Tuning an antibody against the LIM domain of Prickle-like protein 2

The starting design is an antibody Fv, a pair of heavy-chain and light-chain variable domains, and modeling cannot place it reliably on its target, a LIM zinc-binding domain of human Prickle-like protein 2. All structures here are computed rather than measured, so every effect on binding is a prediction.

Target sequence: EYCDTCAQHIGIDQGQMTYDGQHWHATETCFCCAHCKKSLLGRPFLPKQGQIFCSRACSAGEDPN

Starting design: VH: EVQLVESGGGLVQPGGSLRLSCAASGFTFSEYEMNWVRQAPGKGLEWVGQIQNLYGIITTHYAESVKGRFTISRDDSKNSLYLQMNSLKTEDTAVYYCARLPGWILGSEHYWGQGTTVTVSS VL: DIVMTQTPLSLSVTPGQPASISCKSSQSLLSDGFGDLLNWVLQKPGQSPQRLIYEASFRDSGVPDRFSGSGSGTDFTLKISRVEAEDVGVYYCMQILSLPTFGQGTKLEIK

Backbone model:
């Protein structure tokens, strides 16, 4: 499997997040909001159009408030 | 089309055991936390517990009224959710629903099964 | 646990008239980034529950616009602008900020 953020292979000994056929390293830099880059580890996230976001504001391209 | 189908309900004596199953289809089951919710005859909805997969670690949570007696498990290879009920009491009599409720993946839809009836009576 | 308290517990409404249901939570339901994590759920007679409103004010797909949710923090309201016969059932508020909990339910009847 390849990480959707960094495009590098996810090794068998590395943590992995998966959603809707997408894969990410379970790291703060790879599993993060597509807009503001805040880590989504241990947090609810919003999937939208093939990307993941930490808030509805970020999913709309707005600054977090 | 998303479907959740509960089974395994029936009549059992107090102190007995019963195992409920929920067959899921139409979504990637392993990605979602799953819940059991029950409804006693003529009463409101009561959350029973949930099971989630967090970083490959299965985590369960239970309502205080069932803690220590009920165990939730899942088999992601079979798209199945289970509720093992032990030391059953008459107050556990209810319709039991399997439910996908939003939590981890926000914006996703709720889905509820049709329920399976558990009757605890001598 | 977050305690959810609904009022009234029973409501009898003339068809075409409005209805209003209140829900109070024992603590704020405001989340970091996703508004108030308060749902309204309807259970029609003989049916499984179904969600009407999520995040306090967003209508679920297929829900008529005569249903509206409002409120924030600890105080929330579901309004039906013109009650129809198909609206009978029991309405629950539920929170998902933490482990889910439900209000007691409000039974809506047509008089």
């Amino acid at each position: 499997e390849y990480c959707d953020t960094c495009a590098q292979h996810i090794g068998i000994d590395q943590g992995q997040m998966t959603y809707d056929g997408q894969h990410w390293h379970a790291t703060e830099t790879c599993f993060c909001c597509a807009h503001c880059k805040k880590s989504l580890l241990g947090r609810p996230f919003l999937p939208k159009q093939g990307q993941i976001f930490c808030s509805r504001a970020c999913s709309a391209g707005e600054d977090p408030n | 089309e998303v479907q959740l189908v509960e089974s395994g309900g029936g009549l059992v004596q107090p102190g007995g055991s019963l195992r409920l199953s929920c067959a899921a289809s139409g979504f990637t089951f392993s990605e979602y936390e799953m819940n059991w919710v029950r409804q006693a005859p003529g009463k409101g909805l009561e959350w029973v517990g949930q099971i989630q997969n967090l970083y490959g670690i299965i985590t369960t949570h239970y309502a205080e009224s069932v803690k220590g007696r009920f165990t939730i498990s899942r088999d992601d290879s079979k798209n199945s959710l289970y509720l093992q009920m032990n030391s059953l009491k008459t107050e556990d009599t209810a319709v039991y629903y399997c439910a996908r409720l939003p939590g981890w993946i926000l914006g996703s839809e709720h889905y509820w099964g049709q329920g399976t009836t558990v009757t605890v009576s001598s | 646990d977050i305690v959810m308290t609904q009022t009234p517990l029973s409501l009898s409404v003339t068809p075409g008239q409005p209805a209003s249901i209140s829900c109070k939570s024992s603590q704020s339901l405001l989340s970091d980034g996703f508004g108030d994590l308060l749902n309204w759920v309807l259970q029609k007679p003989g049916q499984s529950p179904q969600r009407l409103i999520y995040e306090a004010s967003f209508r679920d797909s297929g829900v008529p616009d005569r249903f509206s949710g409002s409120g924030s923090g600890t105080d929330f309201t579901l309004k039906i602008s013109r009650v129809e016969a198909e609206d009978v059932g029991v309405y629950y508020c539920m929170q998902i900020l933490s482990l889910p909990t439900f209000g007691q339910g409000t039974k809506l009847e047509i008089k």

Residues are numbered sequentially along each chain, not by an antibody convention. Each design is built from, and compared with, the best so far, called the reference.

1. What does heavy-chain E31T+W104L+G107L do? Position 31 lies in the binding loop CDR-H1 and the others in CDR-H3, all without known contacts. Result: predicted binding is about the same. Removing a charge and rearranging hydrophobic bulk leaves the antibody's placement uncertain.

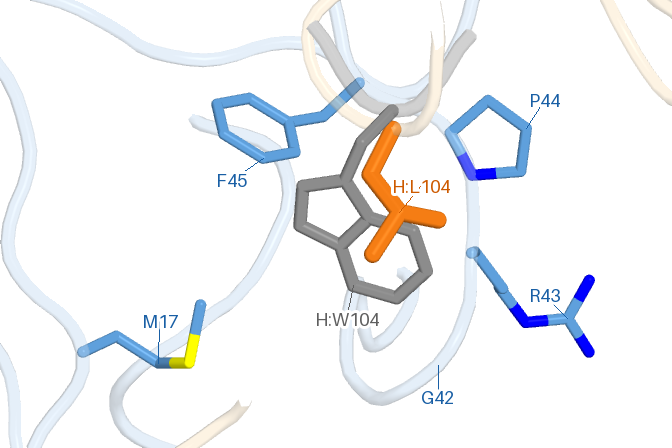
Heavy-chain W104L near target G42, R43 and F45, with the old side chain gray, the new one orange and target residues blue. In every panel, a dashed line is a polar contact in that particular model; the text counts only contacts that most of the models share.

2. How does light-chain G33N fare? It gives a polar side chain to a CDR-L1 glycine whose partners are unknown. Result: the design scores level with the reference. No dependable binding arrangement emerges, and the mutation is set aside.

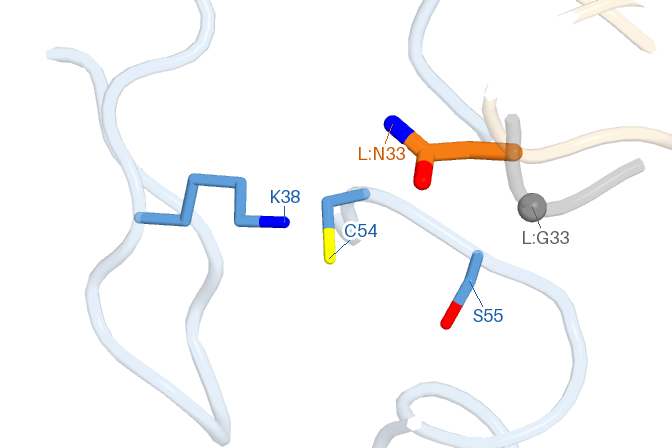
Light-chain G33N with target K38, C54 and S55.

3. What if heavy-chain W104G joins light-chain G33N+F58R? This removes aromatic rings from CDR-H3 and CDR-L2, again with no established contacts to go on. Result: predicted affinity is lower. The complex remains too uncertain to show why.

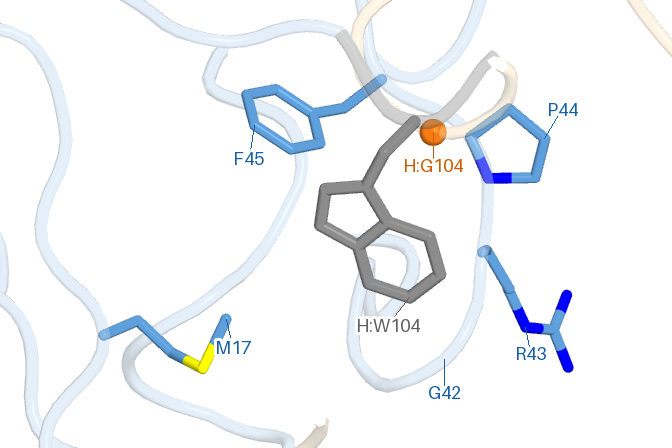
Heavy-chain W104G with target G42, R43, P44 and F45.

4. What comes of heavy-chain E31W+G103L with light-chain G33M? Hydrophobic side chains replace an acid and two glycines, none with a defined partner. Result: computed binding goes down. No trustworthy contacts explain the drop, and the starting design remains the reference.

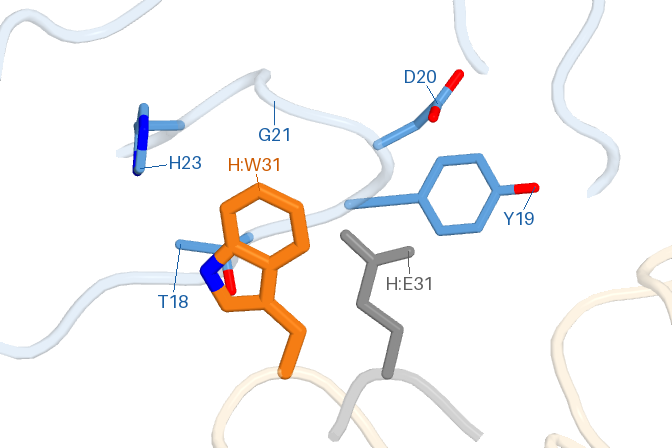
Heavy-chain E31W with target T18, Y19 and D20.

5. How about heavy-chain L106I with light-chain G33N+F58R? The CDR-H3 leucine becomes its isomer, and none of the old residues has known contacts. Result: the design scores above the reference and replaces it. The antibody now has a defined seat. Heavy-chain I106 rests against target P44, F45 and L46, sharing a backbone hydrogen bond with F45. Light-chain N33 hydrogen-bonds to the target C54 backbone and touches S55, while light-chain R58 lies against target R56 despite their shared positive charge. Isoleucine may fit the hydrophobic patch better, but this comparison cannot separate the three mutations.

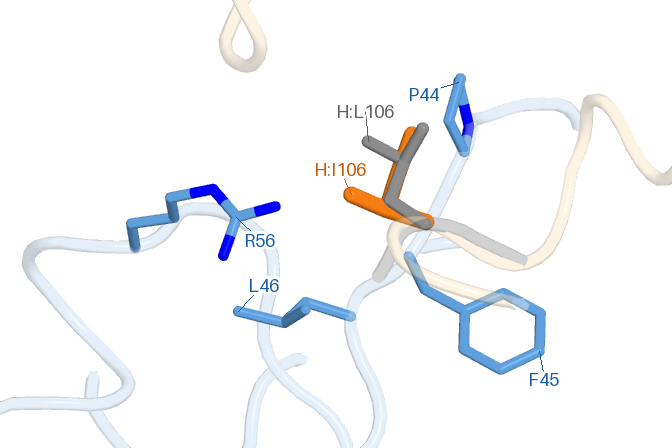
Heavy-chain L106I with target P44, F45, L46 and R56.

6. What follows from heavy-chain W104G+G107D with light-chain S31D? Heavy-chain W104 leans on target G42 and R43 and hydrogen-bonds to the F45 backbone. Heavy-chain G107 grazes target R56, and light-chain S31 has no consistent partner. Result: predicted affinity is essentially unchanged, so the reference stays. Heavy-chain D107 meets target L46 and forms a salt bridge with R56, heavy-chain G104 keeps the backbone bond, and light-chain D31 brushes target P44. However, light-chain N33 loses target C54 and S55, and heavy-chain Y55 loses target A26. The gains and losses may cancel.

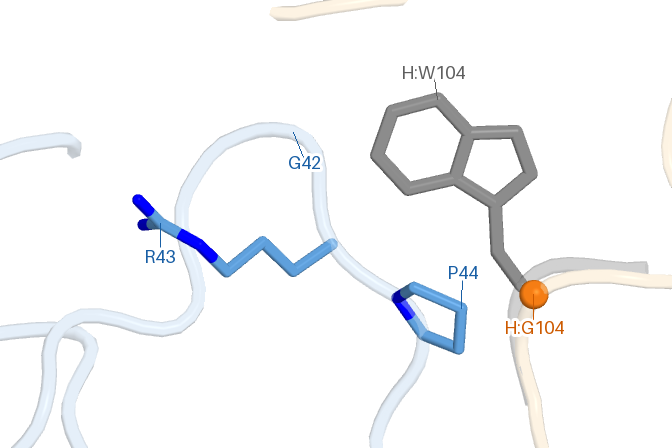
Heavy-chain W104G with target G42, R43 and P44.

7. What does heavy-chain G107D do alone? The glycine only just reaches target R56. Result: predicted binding is stronger, and this becomes the reference. The aspartate contacts target L46 and makes a salt bridge with R56. Its negative charge probably helps at a spot where target and antibody arginines sit close together.

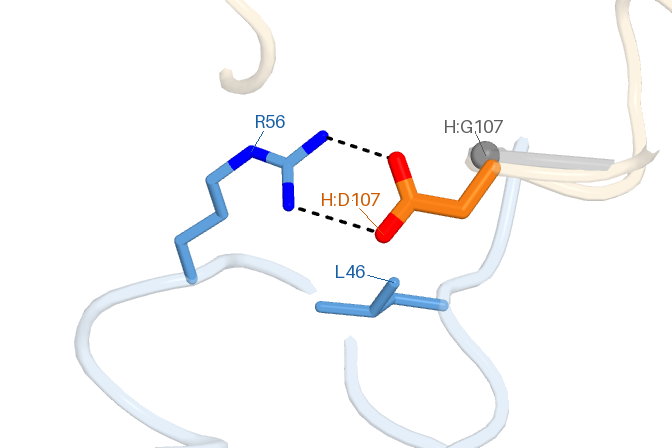
Heavy-chain G107D with target L46 and R56.

8. How does heavy-chain Y55F+I106F with light-chain R58F compare? Heavy-chain Y55, in CDR-H2, touches target M17, A26 and L41 and hydrogen-bonds to the G42 backbone. Heavy-chain I106 covers target P44 through L46, and light-chain R58 adjoins target R56. Result: the design scores far below the reference. The antibody loses its defined placement. A rigid ring may crowd the interface, but any of the three mutations could be responsible.

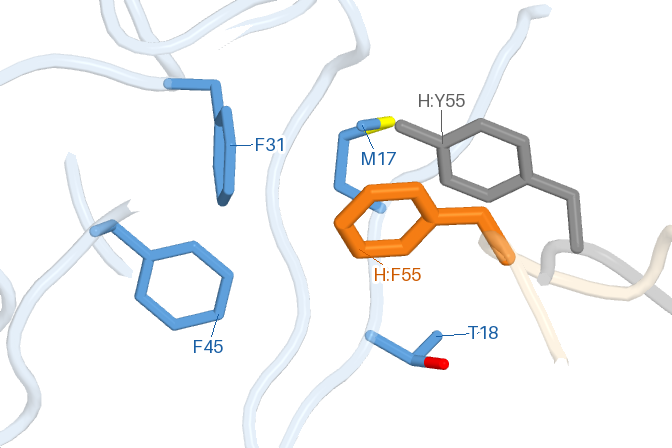
Heavy-chain Y55F with target M17, T18, F31 and F45, the old binder overlaid on the new pose.

9. What about heavy-chain W104G by itself? The tryptophan lies against target G42 and R43, and its backbone bonds to that of F45. Result: computed binding holds about steady, and the reference is retained. Glycine preserves the backbone bond, though heavy-chain E31 loses touch with target T18. The large ring appears dispensable, which also hints that light-chain S31D is what offsets the salt bridge in design 6.

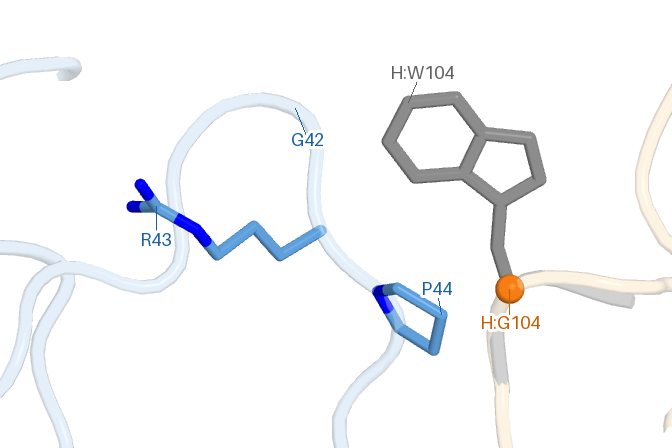
Heavy-chain W104G beside target G42, R43 and P44.

10. What happens with light-chain N33I+F34W+E55W? The asparagine engages target C54 and S55, the phenylalanine spans target P44, L46 and C54 through R56, and the CDR-L2 glutamate forms a salt bridge with target R56. Result: predicted binding is much weaker. The complex can no longer be modeled reliably. Losing a hydrogen-bonding side chain and a charge pair while adding bulk is a plausible cause, though the individual costs are unknown.

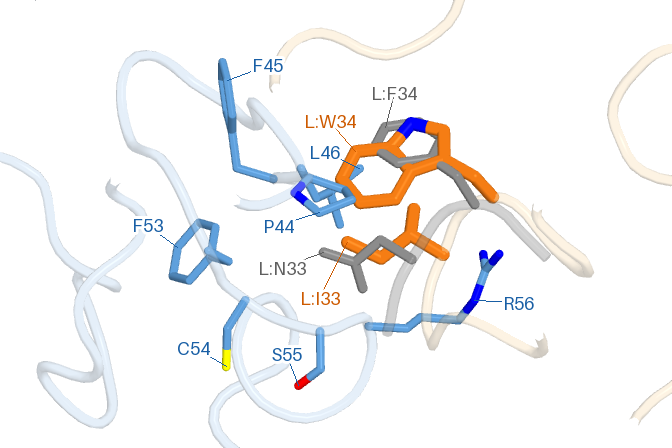
Light-chain N33I+F34W with target P44, L46, C54 and R56, the old binder overlaid on the new pose.

11. What is the effect of heavy-chain I106L? This restores the original leucine where isoleucine contacts target P44, F45 and L46. Result: computed binding goes down sharply. This mutation alone makes the antibody's position uncertain again. The two residues are alike in size and hydrophobicity, so side-chain shape is the likely explanation.

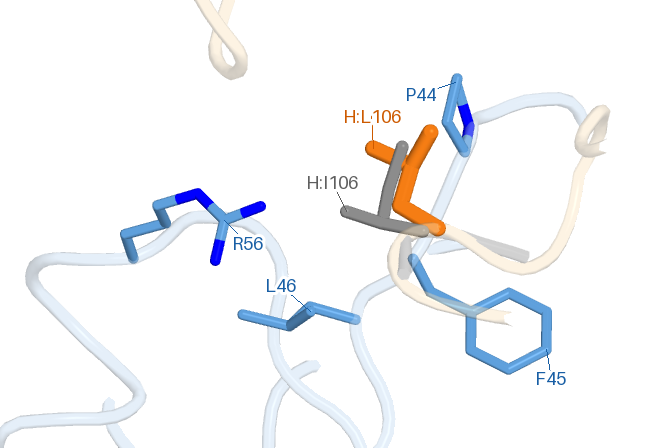
Heavy-chain I106L with target P44, F45, L46 and R56.

12. Where does heavy-chain Q52S+W104G+H110D lead? Neither Q52 in CDR-H2 nor H110 in CDR-H3 has a lasting target contact, while W104 meets target G42, R43 and the F45 backbone. Result: the design is predicted to bind more tightly, and all three mutations enter the reference. Heavy-chain G104 retains the backbone bond, but S52 and D110 find no steady partners, so contacts do not explain the gain. Since W104G alone is neutral, the others may contribute indirectly through loop shape or overall charge.

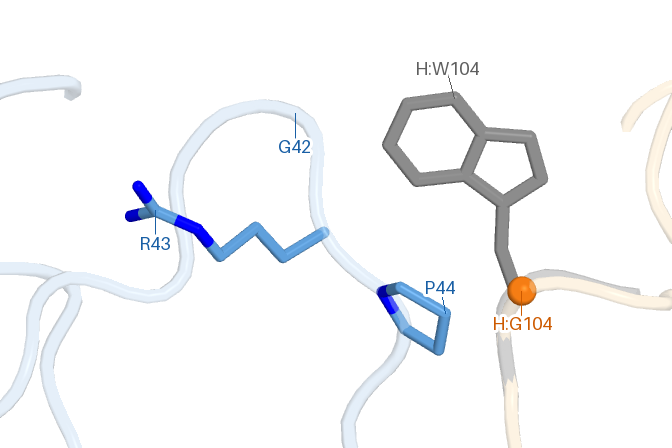
Heavy-chain W104G near target G42, R43 and P44.

13. How does heavy-chain I106M fare? The isoleucine sits on target P44, F45 and L46, with a backbone bond to F45. Result: predicted affinity is about equal, and isoleucine stays. Methionine reproduces those contacts, and heavy-chain Y55 picks up target F31. Isoleucine's branching is evidently not required; perhaps flexible methionine adopts a shape that leucine cannot.

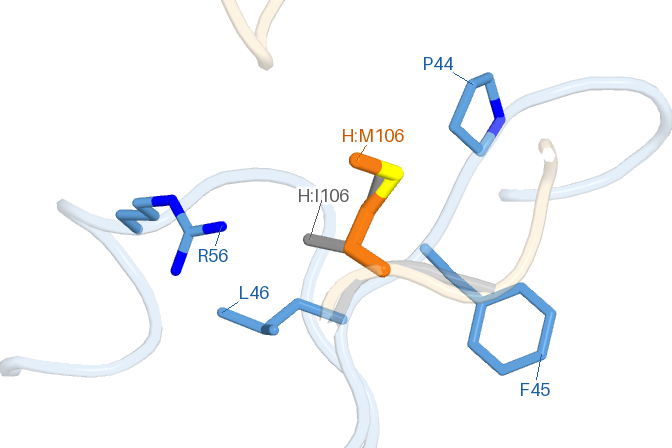
Heavy-chain I106M with target P44, F45, L46 and R56.

14. What does heavy-chain E31D+G104L+I106L bring? The glutamate touches target T18 and Y19 and hydrogen-bonds to the D20 backbone. The glycine and isoleucine both bond to the target F45 backbone, with the isoleucine covering P44 through L46. Result: predicted affinity is far lower. Heavy-chain L106 keeps its backbone bond but packs only against target P44, heavy-chain D31 loses target T18, and heavy-chain D107 loses its salt bridge. New contacts appear, including heavy-chain L104 against target R43 through F45 and backbone bonds from heavy-chain Y55 and G56 to target Q16, yet apparently cannot compensate. Design 11 makes I106L the leading suspect.

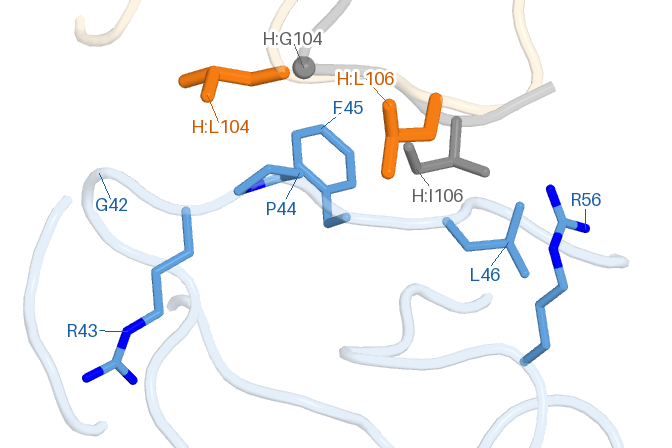
Heavy-chain G104L+I106L with target R43, P44, F45, L46 and R56.

15. What if heavy-chain I105K accompanies light-chain N33A+F34Y? The isoleucine nestles among target Y19, F45 and P47. The asparagine engages target C54 and S55, and the phenylalanine spans target P44 through L46 and C54 through R56. Result: the design is predicted to bind much more weakly. No clear placement survives. A charge in a hydrophobic site, a missing hydrogen bond and an added hydroxyl could each contribute.

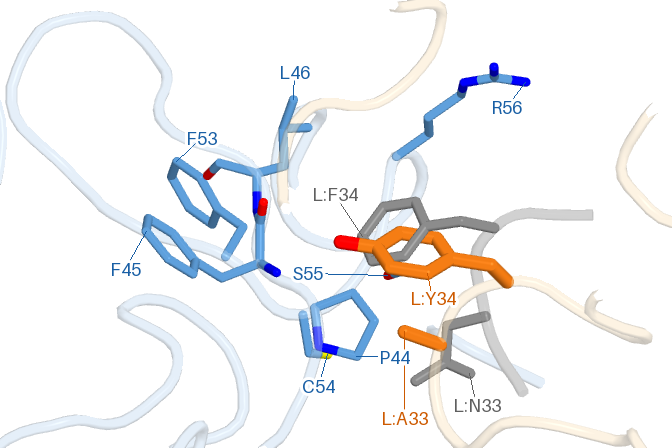
Light-chain N33A+F34Y with target P44, L46, C54 and R56.

16. What does heavy-chain Y55F do alone? In this reference, the tyrosine contacts target M17 and L41. Result: the design scores about the same, and tyrosine stays. Phenylalanine keeps those partners and adds target G15, A26 and a backbone bond with Q16, while heavy-chain E31 gains contacts with target D20 and G21. The hydroxyl seems unnecessary. That points toward the other mutations in design 8, although the background differs.

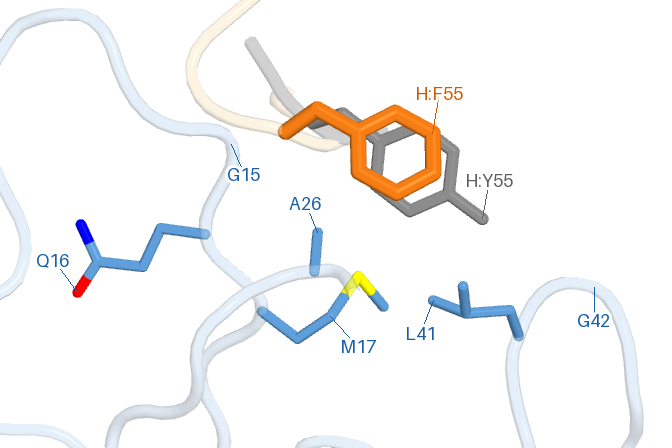
Heavy-chain Y55F with target Q16, M17, A26 and L41.

The best overall is design 12, carrying heavy-chain Q52S+W104G+L106I+G107D+H110D and light-chain G33N+F58R. Its predicted binding is far stronger than the starting design's, and its interface is modeled with moderate confidence.

Final design: VH: EVQLVESGGGLVQPGGSLRLSCAASGFTFSEYEMNWVRQAPGKGLEWVGQISNLYGIITTHYAESVKGRFTISRDDSKNSLYLQMNSLKTEDTAVYYCARLPGGIIDSEDYWGQGTTVTVSS VL: DIVMTQTPLSLSVTPGQPASISCKSSQSLLSDNFGDLLNWVLQKPGQSPQRLIYEASRRDSGVPDRFSGSGSGTDFTLKISRVEAEDVGVYYCMQILSLPTFGQGTKLEIK

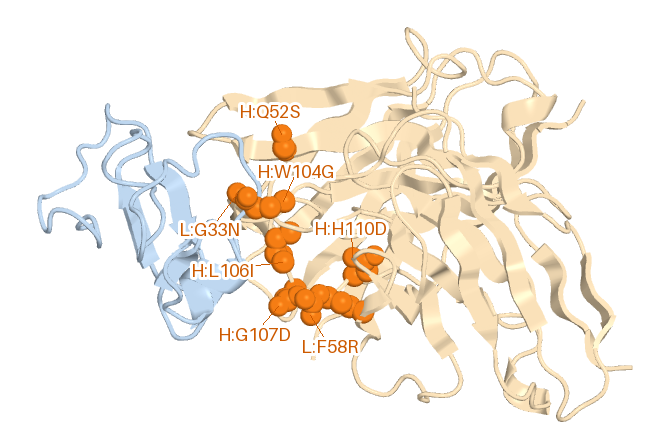
The final complex, with the target pale blue, the binder pale orange and side chains that differ from the start as orange spheres.

The predictions favor a binder that fits the target's hydrophobic stretch from P44 to P47 and pairs with the backbone of F45. Heavy-chain position 106 is the clearest case: isoleucine or methionine suits it, while leucine is costly. Heavy-chain I105 covers neighboring hydrophobic surface, and position 104 can serve through its backbone alone.

They also favor negative charge beside target R56, supplied by heavy-chain D107 and light-chain E55. Light-chain F34 bridges the hydrophobic stretch and the target's C54 to R56 segment, where light-chain N33 adds a hydrogen bond. Support for heavy-chain I105 and these light-chain residues comes from contacts and combined mutations, so it is less direct. Elsewhere, heavy-chain E31 bonds to the target D20 backbone, and heavy-chain L54 and Y55 cover target M17, with phenylalanine equally acceptable at 55.

The changes to avoid are those that disturb the central hydrophobic fit or trade its polar partners for bulk. Extra contacts at the edges do not necessarily raise predicted affinity.